Designing a minibinder for the RNA polymerase omega subunit

The binder covers a largely hydrophobic helical surface, bordered by lysines and an arginine, on DNA-directed RNA polymerase subunit omega from Geobacillus kaustophilus. All structures and outcomes here are computed predictions, with no experimental check.

Target: MLYPSIDLLMQKVDSKYKLVTVVAKRARELQDGAELMVKKPVSKKFVGQALEEIAGDKVELVEEEK

Starting binder, 85 residues: SDDLRAIMIYARLSLFEPVLGKYDELYDNILKRVVAGASWDSLKDFVKDNRDAVKDLIDDIEDEYPDNDDGKDVVSSVRSILKEV

Here is the predicted structure of the unmutated complex.
């Protein structure tokens, strides 16, 4: 179990599907060298850091299809 | 929470795309379990019902990414589920 809580994360995204896909996408971006948007991360691992970004409103959650 | 555990497993697996290409159907079924209402229990049941394929997946991750911390975590998590029997 990693910080942040599931209750907090679900306040930021409105479905488990969105949470899962956003976390996976962001973790891969961080692995590929993207700048971490959390100054003092609790987690040293990519998926945990992505979750901290979501909890801190650092990740854009809008998906648009054109 | 237990649902977060399921989400973490799926998200960590996503980091290992070259390995996942051999396991497309298995990976898709994992997503279905992760988004289910009791996702941790559902994922554990799926892992136990598909023990051989899941073992092959995590063995490949460990072999291809032995020094990756997210890989070590997902391998450990899945092996822990398999030990619960």
């Amino acid at each position: 179990m990693l910080y942040p809580s599931i209750d907090l994360l679900m306040q930021k995204v409105d479905s488990k599907y969105k949470l899962v896909t956003v976390v996976a996408k962001r973790a891969r971006e961080l692995q590929d060298g993207a700048e971490l948007m959390v100054k003092k991360p609790v987690s040293k691992k990519f998926v945990g850091q992505a979750l901290e970004e979501i909890a801190g409103d650092k990740v854009e959650l809008v998906e648009e299809e054109k | 929470s237990d649902d977060l555990r399921a989400i973490m497993i799926y998200a960590r697996l996503s980091l290992f795309e070259p390995v996942l290409g051999k396991y497309d159907e298995l990976y898709d079924n994992i997503l279905k379990r992760v988004v289910a209402g009791a996702s941790w229990d559902s994922l554990k049941d799926f892992v136990k019902d598909n023990r051989d394929a899941v073992k092959d997946l995590i063995d490949d991750i460990e072999d291809e990414y032995p020094d990756n911390d997210d890989g070590k975590d997902v391998v450990s998590s899945v092996r822990s589920i398999l030990k619960e029997v």

Each round mutates the binder and compares it with the parent sequence, the best design up to that point.

Round 1 pairs p.Ile7Met with p.Asp70Met. Ile7, in binder helix 1, lies against target Leu19 and Val20, while Asp70, in helix 4, hydrogen-bonds to the backbone of target Phe46. From what the model says, the pair likely diminishes binding greatly. No reliable pose emerges. Methionine cannot replace the carboxylate's hydrogen bonding, but either mutation could be responsible.

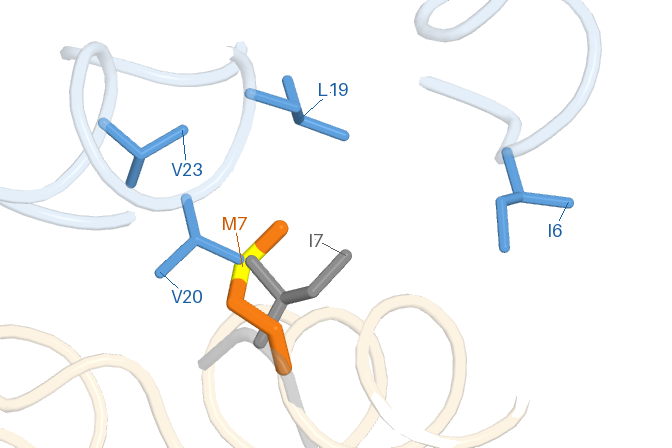
p.Ile7Met near target Leu19 and Val20, with the old side chain gray, the new one orange and target residues blue. These views use one predicted model apiece and draw its polar contacts as dashes; some don't hold up in repeat predictions, and the text doesn't count them.

Round 2 combines p.Leu31Ser and p.Asp70Glu. Leu31, in helix 2, grazes target Tyr17 and Val20, and Asp70 bonds to the target backbone. Here is the predicted call: binding is flat, so the parent stays. Ser31 makes no lasting contact, while Glu70 rests on target Lys45 and Phe46 and hydrogen-bonds to the backbone of Phe46 and Val47. Gains and losses elsewhere may cancel.

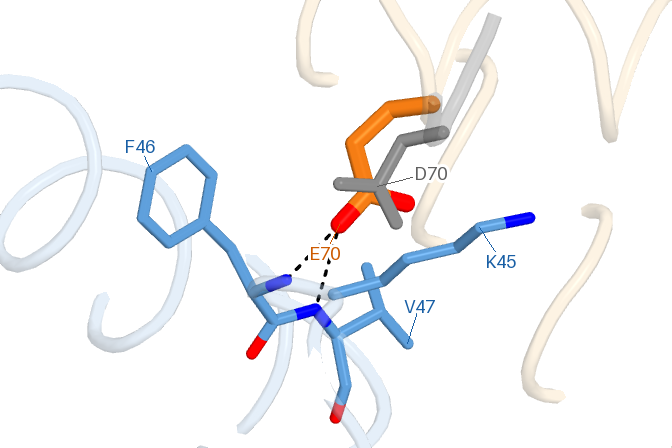
p.Asp70Glu with target Lys45, Phe46 and Val47.

Round 3 makes p.Leu15Phe. Leu15, in helix 1, contacts target Ala27, Arg28 and Gln31, with a backbone hydrogen bond to Gln31. Upon this mutation, the modelled complex forms far less readily. The binder cannot be placed with confidence, and the rigid ring may suit this site less well than leucine.

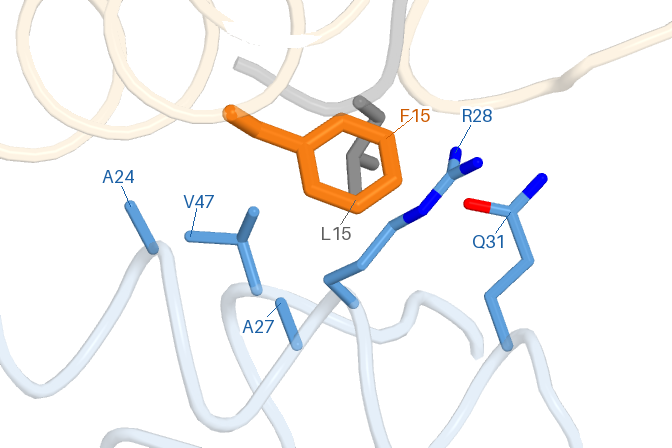
p.Leu15Phe with target Ala27, Arg28 and Gln31.

Round 4 tests p.Leu4Phe and p.Asp70Val. Leu4, in helix 1, touches target Leu51, and Asp70 bonds to the backbone of target Phe46. The model says these likely weaken binding severely. The pose is uncertain. Crowding by the ring and loss of the carboxylate are both plausible causes.

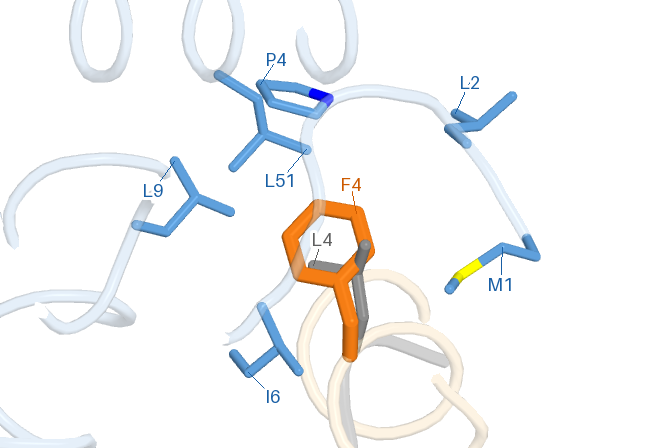
p.Leu4Phe, laid onto the parent's pose, near target Ile6, Leu9 and Leu51.

Round 5 introduces p.Asp69Tyr and p.Asp70Phe, replacing helix 4 residues that meet target Lys45 and the Phe46 backbone, respectively. The call is that predicted binding is sharply down. No dependable pose results. Removing two negative charges beside target lysines probably costs attraction as well as hydrogen bonding.

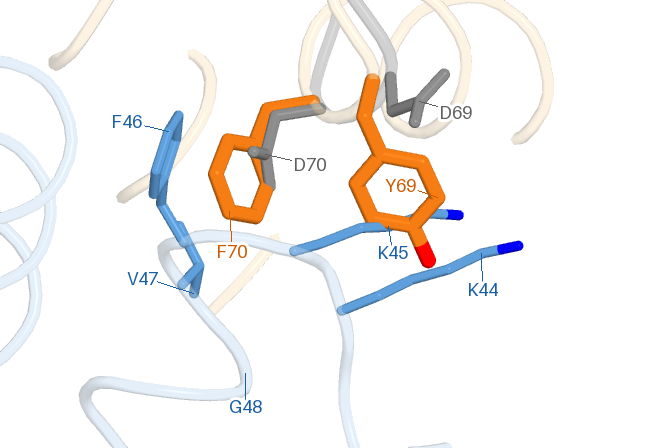
p.Asp69Tyr and p.Asp70Phe, laid onto the parent's pose, near target Lys44, Lys45 and Phe46.

Round 6 makes p.Ser1Thr and p.Arg12Gly. The terminal Ser1 touches target Ile6, and Arg12, in helix 1, leans on target Val47. With these mutations, the complex is predicted to form about as readily, and the parent stands. Both new residues only brush those partners, but binder Ala11 reaches target Val23 and Asp70 adds a bond to the Val47 backbone. The arginine appears dispensable.

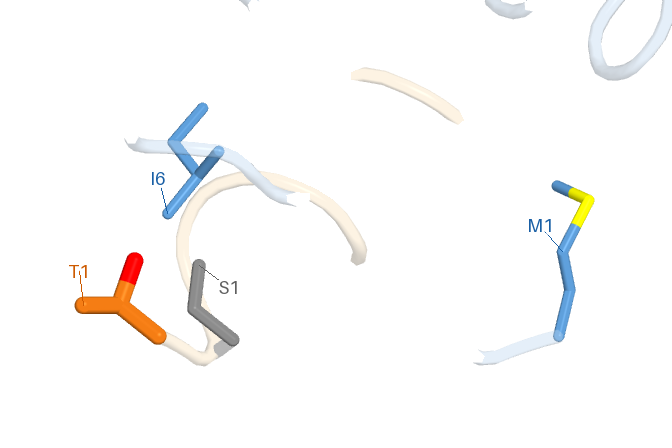
p.Ser1Thr with target Met1 and Ile6.

Round 7 changes one residue, p.Ile7Leu, where isoleucine sits on target Leu19 and Val20. By the model's account, this likely reduces binding drastically. No trustworthy pose remains. The two residues are isomers, so the site probably depends on isoleucine's shape, with its branch close to the backbone. That would also fit the methionine result in round 1.

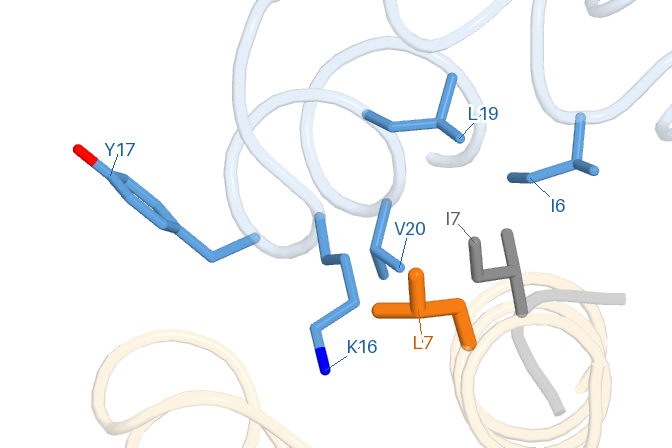
p.Ile7Leu with target Lys16, Leu19 and Val20.

Round 8 couples p.Arg12Gly with p.Asn68Ser. Arg12 contacts target Val47, and Asn68, in a binder loop, skims target Gln31. The computed call is flat binding, and neither mutation is kept. Gly12 scarcely meets Val47 and Ser68 has no persistent partner. Binder Ala11 again reaches target Val23, suggesting that a small residue at 12 lets helix 1 settle differently.

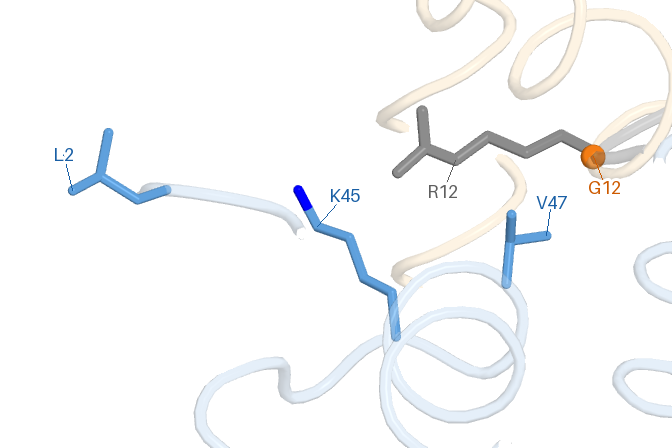
p.Arg12Gly with target Leu2, Lys45 and Val47.

Round 9 tries p.Ser1Ile and p.Gly37Gln. Ser1 lies on target Ile6, and loop residue Gly37 is just within reach of target Lys16. After these mutations, the predicted complex forms less readily. Its pose is unreliable, so contacts offer no explanation. The loop may need glycine's flexibility, though the two mutations are not separated.

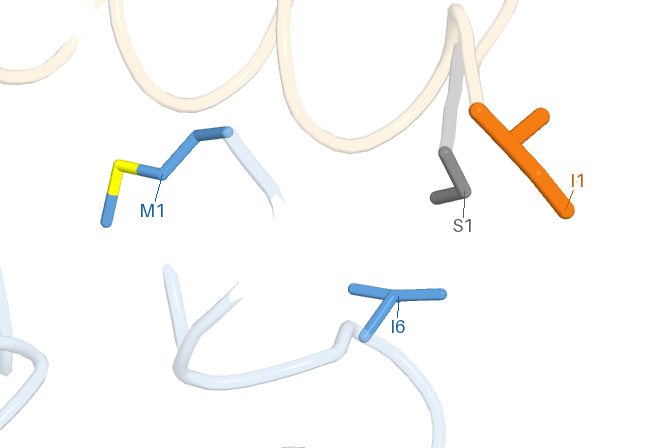
p.Ser1Ile with target Met1 and Ile6.

Round 10 brings p.Arg12Ala and p.Val35Lys. Arg12 leans on target Val47, and Val35, in helix 2, on target Tyr17. From what the model says, the pair likely enhances binding, and it becomes the parent. Ala12 only grazes Val47, while Lys35 keeps the Tyr17 contact. Binder Ile7, Ala11 and Val34 gain contacts with target Lys16, Val23 and Tyr17, respectively, and a few peripheral contacts disappear. Alanine favors a helix more than glycine does, and lysine's long chain can lie along an aromatic ring, but neither can be credited alone.

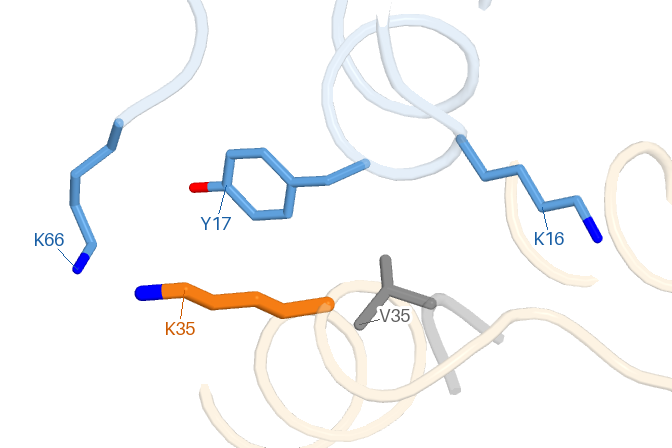
p.Val35Lys with target Lys16 and Tyr17.

Round 11 makes p.Ser14Leu in helix 1, where serine hardly reaches target Ala24. Here the predicted call is that binding is up, and the mutation carries forward. Leu14 now packs against Ala24. The larger nonpolar side chain probably fills space beside that small residue, and it may also stabilize the binder's helix.

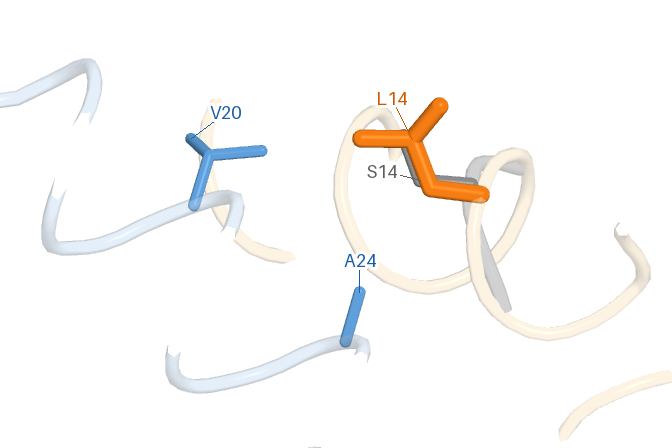
p.Ser14Leu with target Val20 and Ala24.

Round 12 tests p.Val34Asp and p.Tyr65Glu. Val34, in helix 2, covers target Tyr17 and Val20, while loop residue Tyr65 has no consistent target contact. Upon these mutations, the modelled complex forms much less readily. The binder shifts, leaving Asp34 only brushing target Tyr17 and Glu65 brushing target Gln31. Binder Lys35 loses Tyr17, and Asn68 loses a hydrogen bond it had formed with Gln31. A charge on the hydrophobic patch is a likely cause, although Glu65 may contribute.

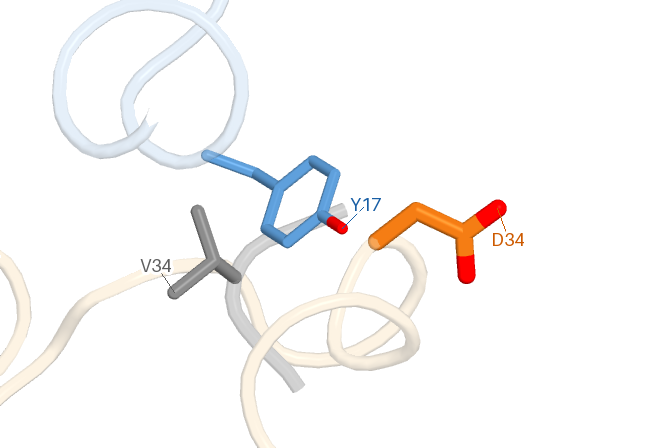
p.Val34Asp beside target Tyr17, with the old binder laid onto the new pose.

Round 13 combines p.Met8Gln and p.Ile30Val. Met8, in helix 1, contacts target Val47 and Leu51, whereas Ile30, in helix 2, has no regular target partner. The model indicates that these likely strengthen binding, and both join the parent sequence. Gln8 keeps the same partners and Val30 stays off the interface. Binder Leu14 and Ala38 lose their packing on target Ala24 and Lys16, respectively. The contacts do not explain the gain.

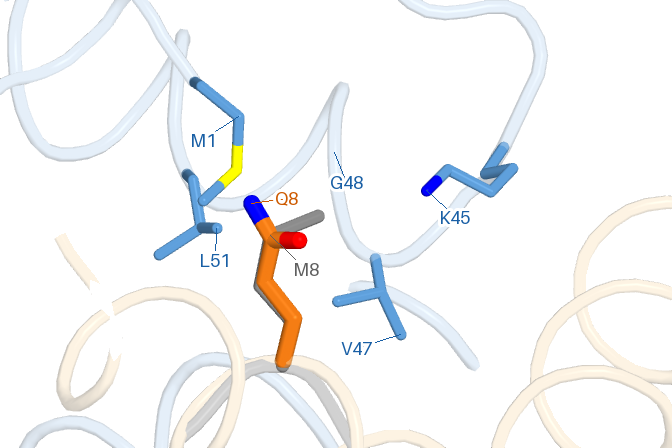
p.Met8Gln with target Val47, Gly48 and Leu51.

Round 14 makes p.Asp70Glu alone. In this parent, Asp70 rests on target Lys45 and Phe46 and hydrogen-bonds to the backbone of Phe46 and Val47. The call from the prediction: binding is down. Glu70 makes the same contacts, so they leave the loss unexplained. Its extra flexibility may carry a cost that the different background of round 2 hides.

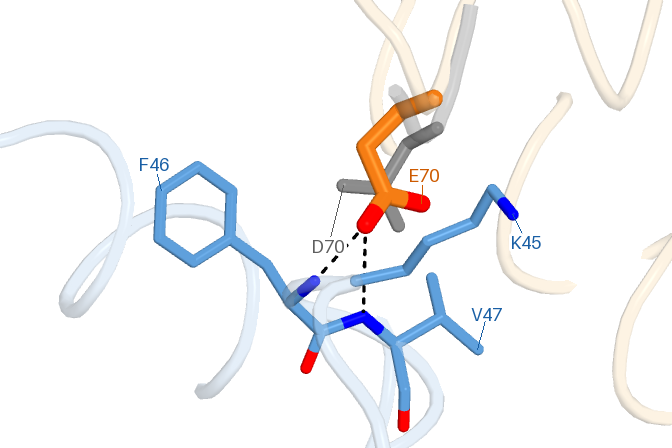
p.Asp70Glu beside target Lys45, Phe46 and Val47.

Round 15 pairs p.Tyr10Phe with p.Leu15Phe in helix 1. Tyr10 touches target Val20, and Leu15 lies on target Ala27 and Arg28, with a backbone hydrogen bond to Arg28. With this pair, the complex is expected to form less readily. Phe10 retains Val20. Phe15 extends to target Gln31, Phe46 and Val47 but lacks the backbone bond, and binder Asn68 loses its bond to Gln31. As in round 3, the ring may be too bulky, though the missing Tyr10 hydroxyl could also matter.

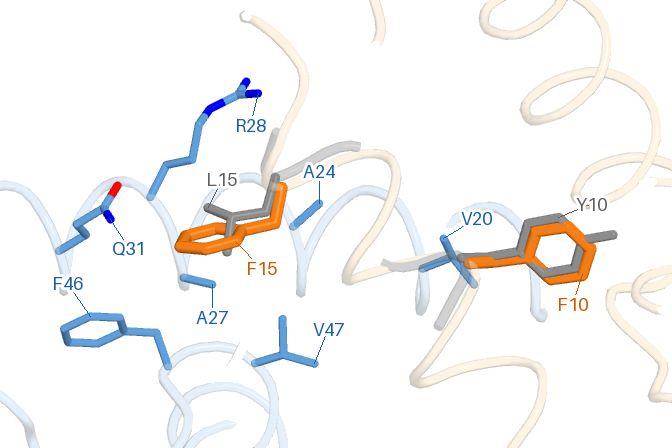
p.Tyr10Phe and p.Leu15Phe with target Val20, Ala27, Arg28, Gln31 and Phe46.

Round 16 makes p.Asp69Glu in helix 4, where aspartate lightly touches target Lys44 and Lys45. From what the model says, it likely has no real effect on binding, and the parent is retained. Glu69 packs against both lysines, but such flexible side chains probably reward extra contact very little.

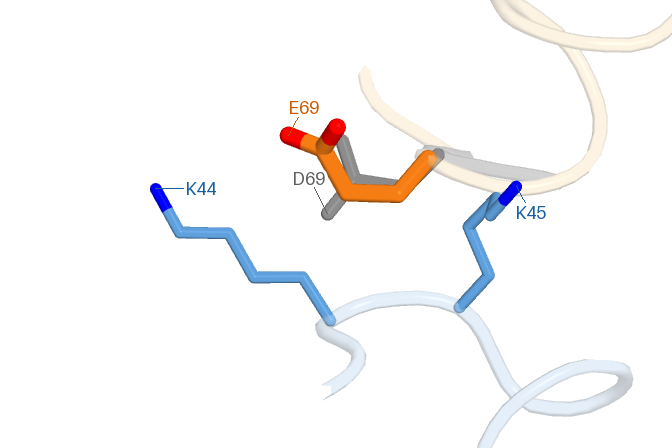
p.Asp69Glu with target Lys44 and Lys45.

The best design comes from round 13 and carries p.Met8Gln, p.Arg12Ala, p.Ser14Leu, p.Ile30Val and p.Val35Lys. Its interface is confidently modelled, and it is predicted to bind far better than the starting binder.

Final binder: SDDLRAIQIYAALLLFEPVLGKYDELYDNVLKRVKAGASWDSLKDFVKDNRDAVKDLIDDIEDEYPDNDDGKDVVSSVRSILKEV

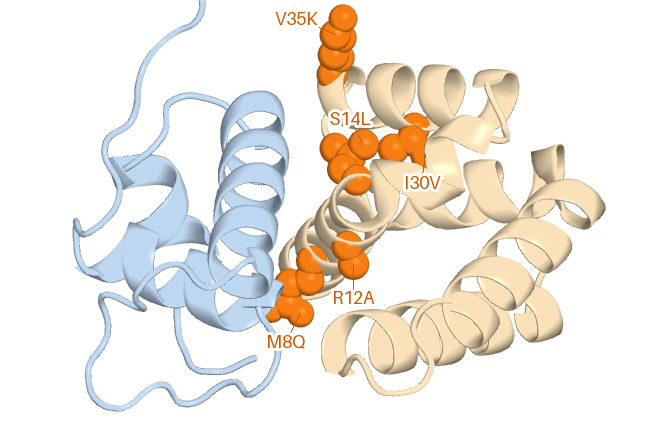
The final complex, with the target pale blue, the binder pale orange and side chains that differ from the start as orange spheres.

The predictions favor closely fitted nonpolar side chains at the center of this interface. Binder Ile7 covers target Lys16, Leu19 and Val20, Ala11 meets target Val23 and Val47, and Leu15 lies on target Ala27 and Arg28. Binder Tyr10 and Val34 share target Val20, while Val34 and Lys35 meet target Tyr17. Leucine is preferred to serine at 14, although its final contact is a backbone hydrogen bond to target Arg28. Ala12 and Gln8 suit the region around target Val47, each supported only as part of a pair.

Around the edge, the predictions favor polar partners. Binder Asp3 and Asp73 form salt bridges with target Lys16 and Lys45, respectively, Asn68 bonds to target Gln31, and the short carboxylate of Asp70 holds the backbone of target Phe46 and Val47. They argue against leucine at 7 and phenylalanine at 15 and, on evidence from paired mutations, against hydrophobic residues at 70 or a negative charge at 34. Extra contacts alone do not ensure better predicted binding.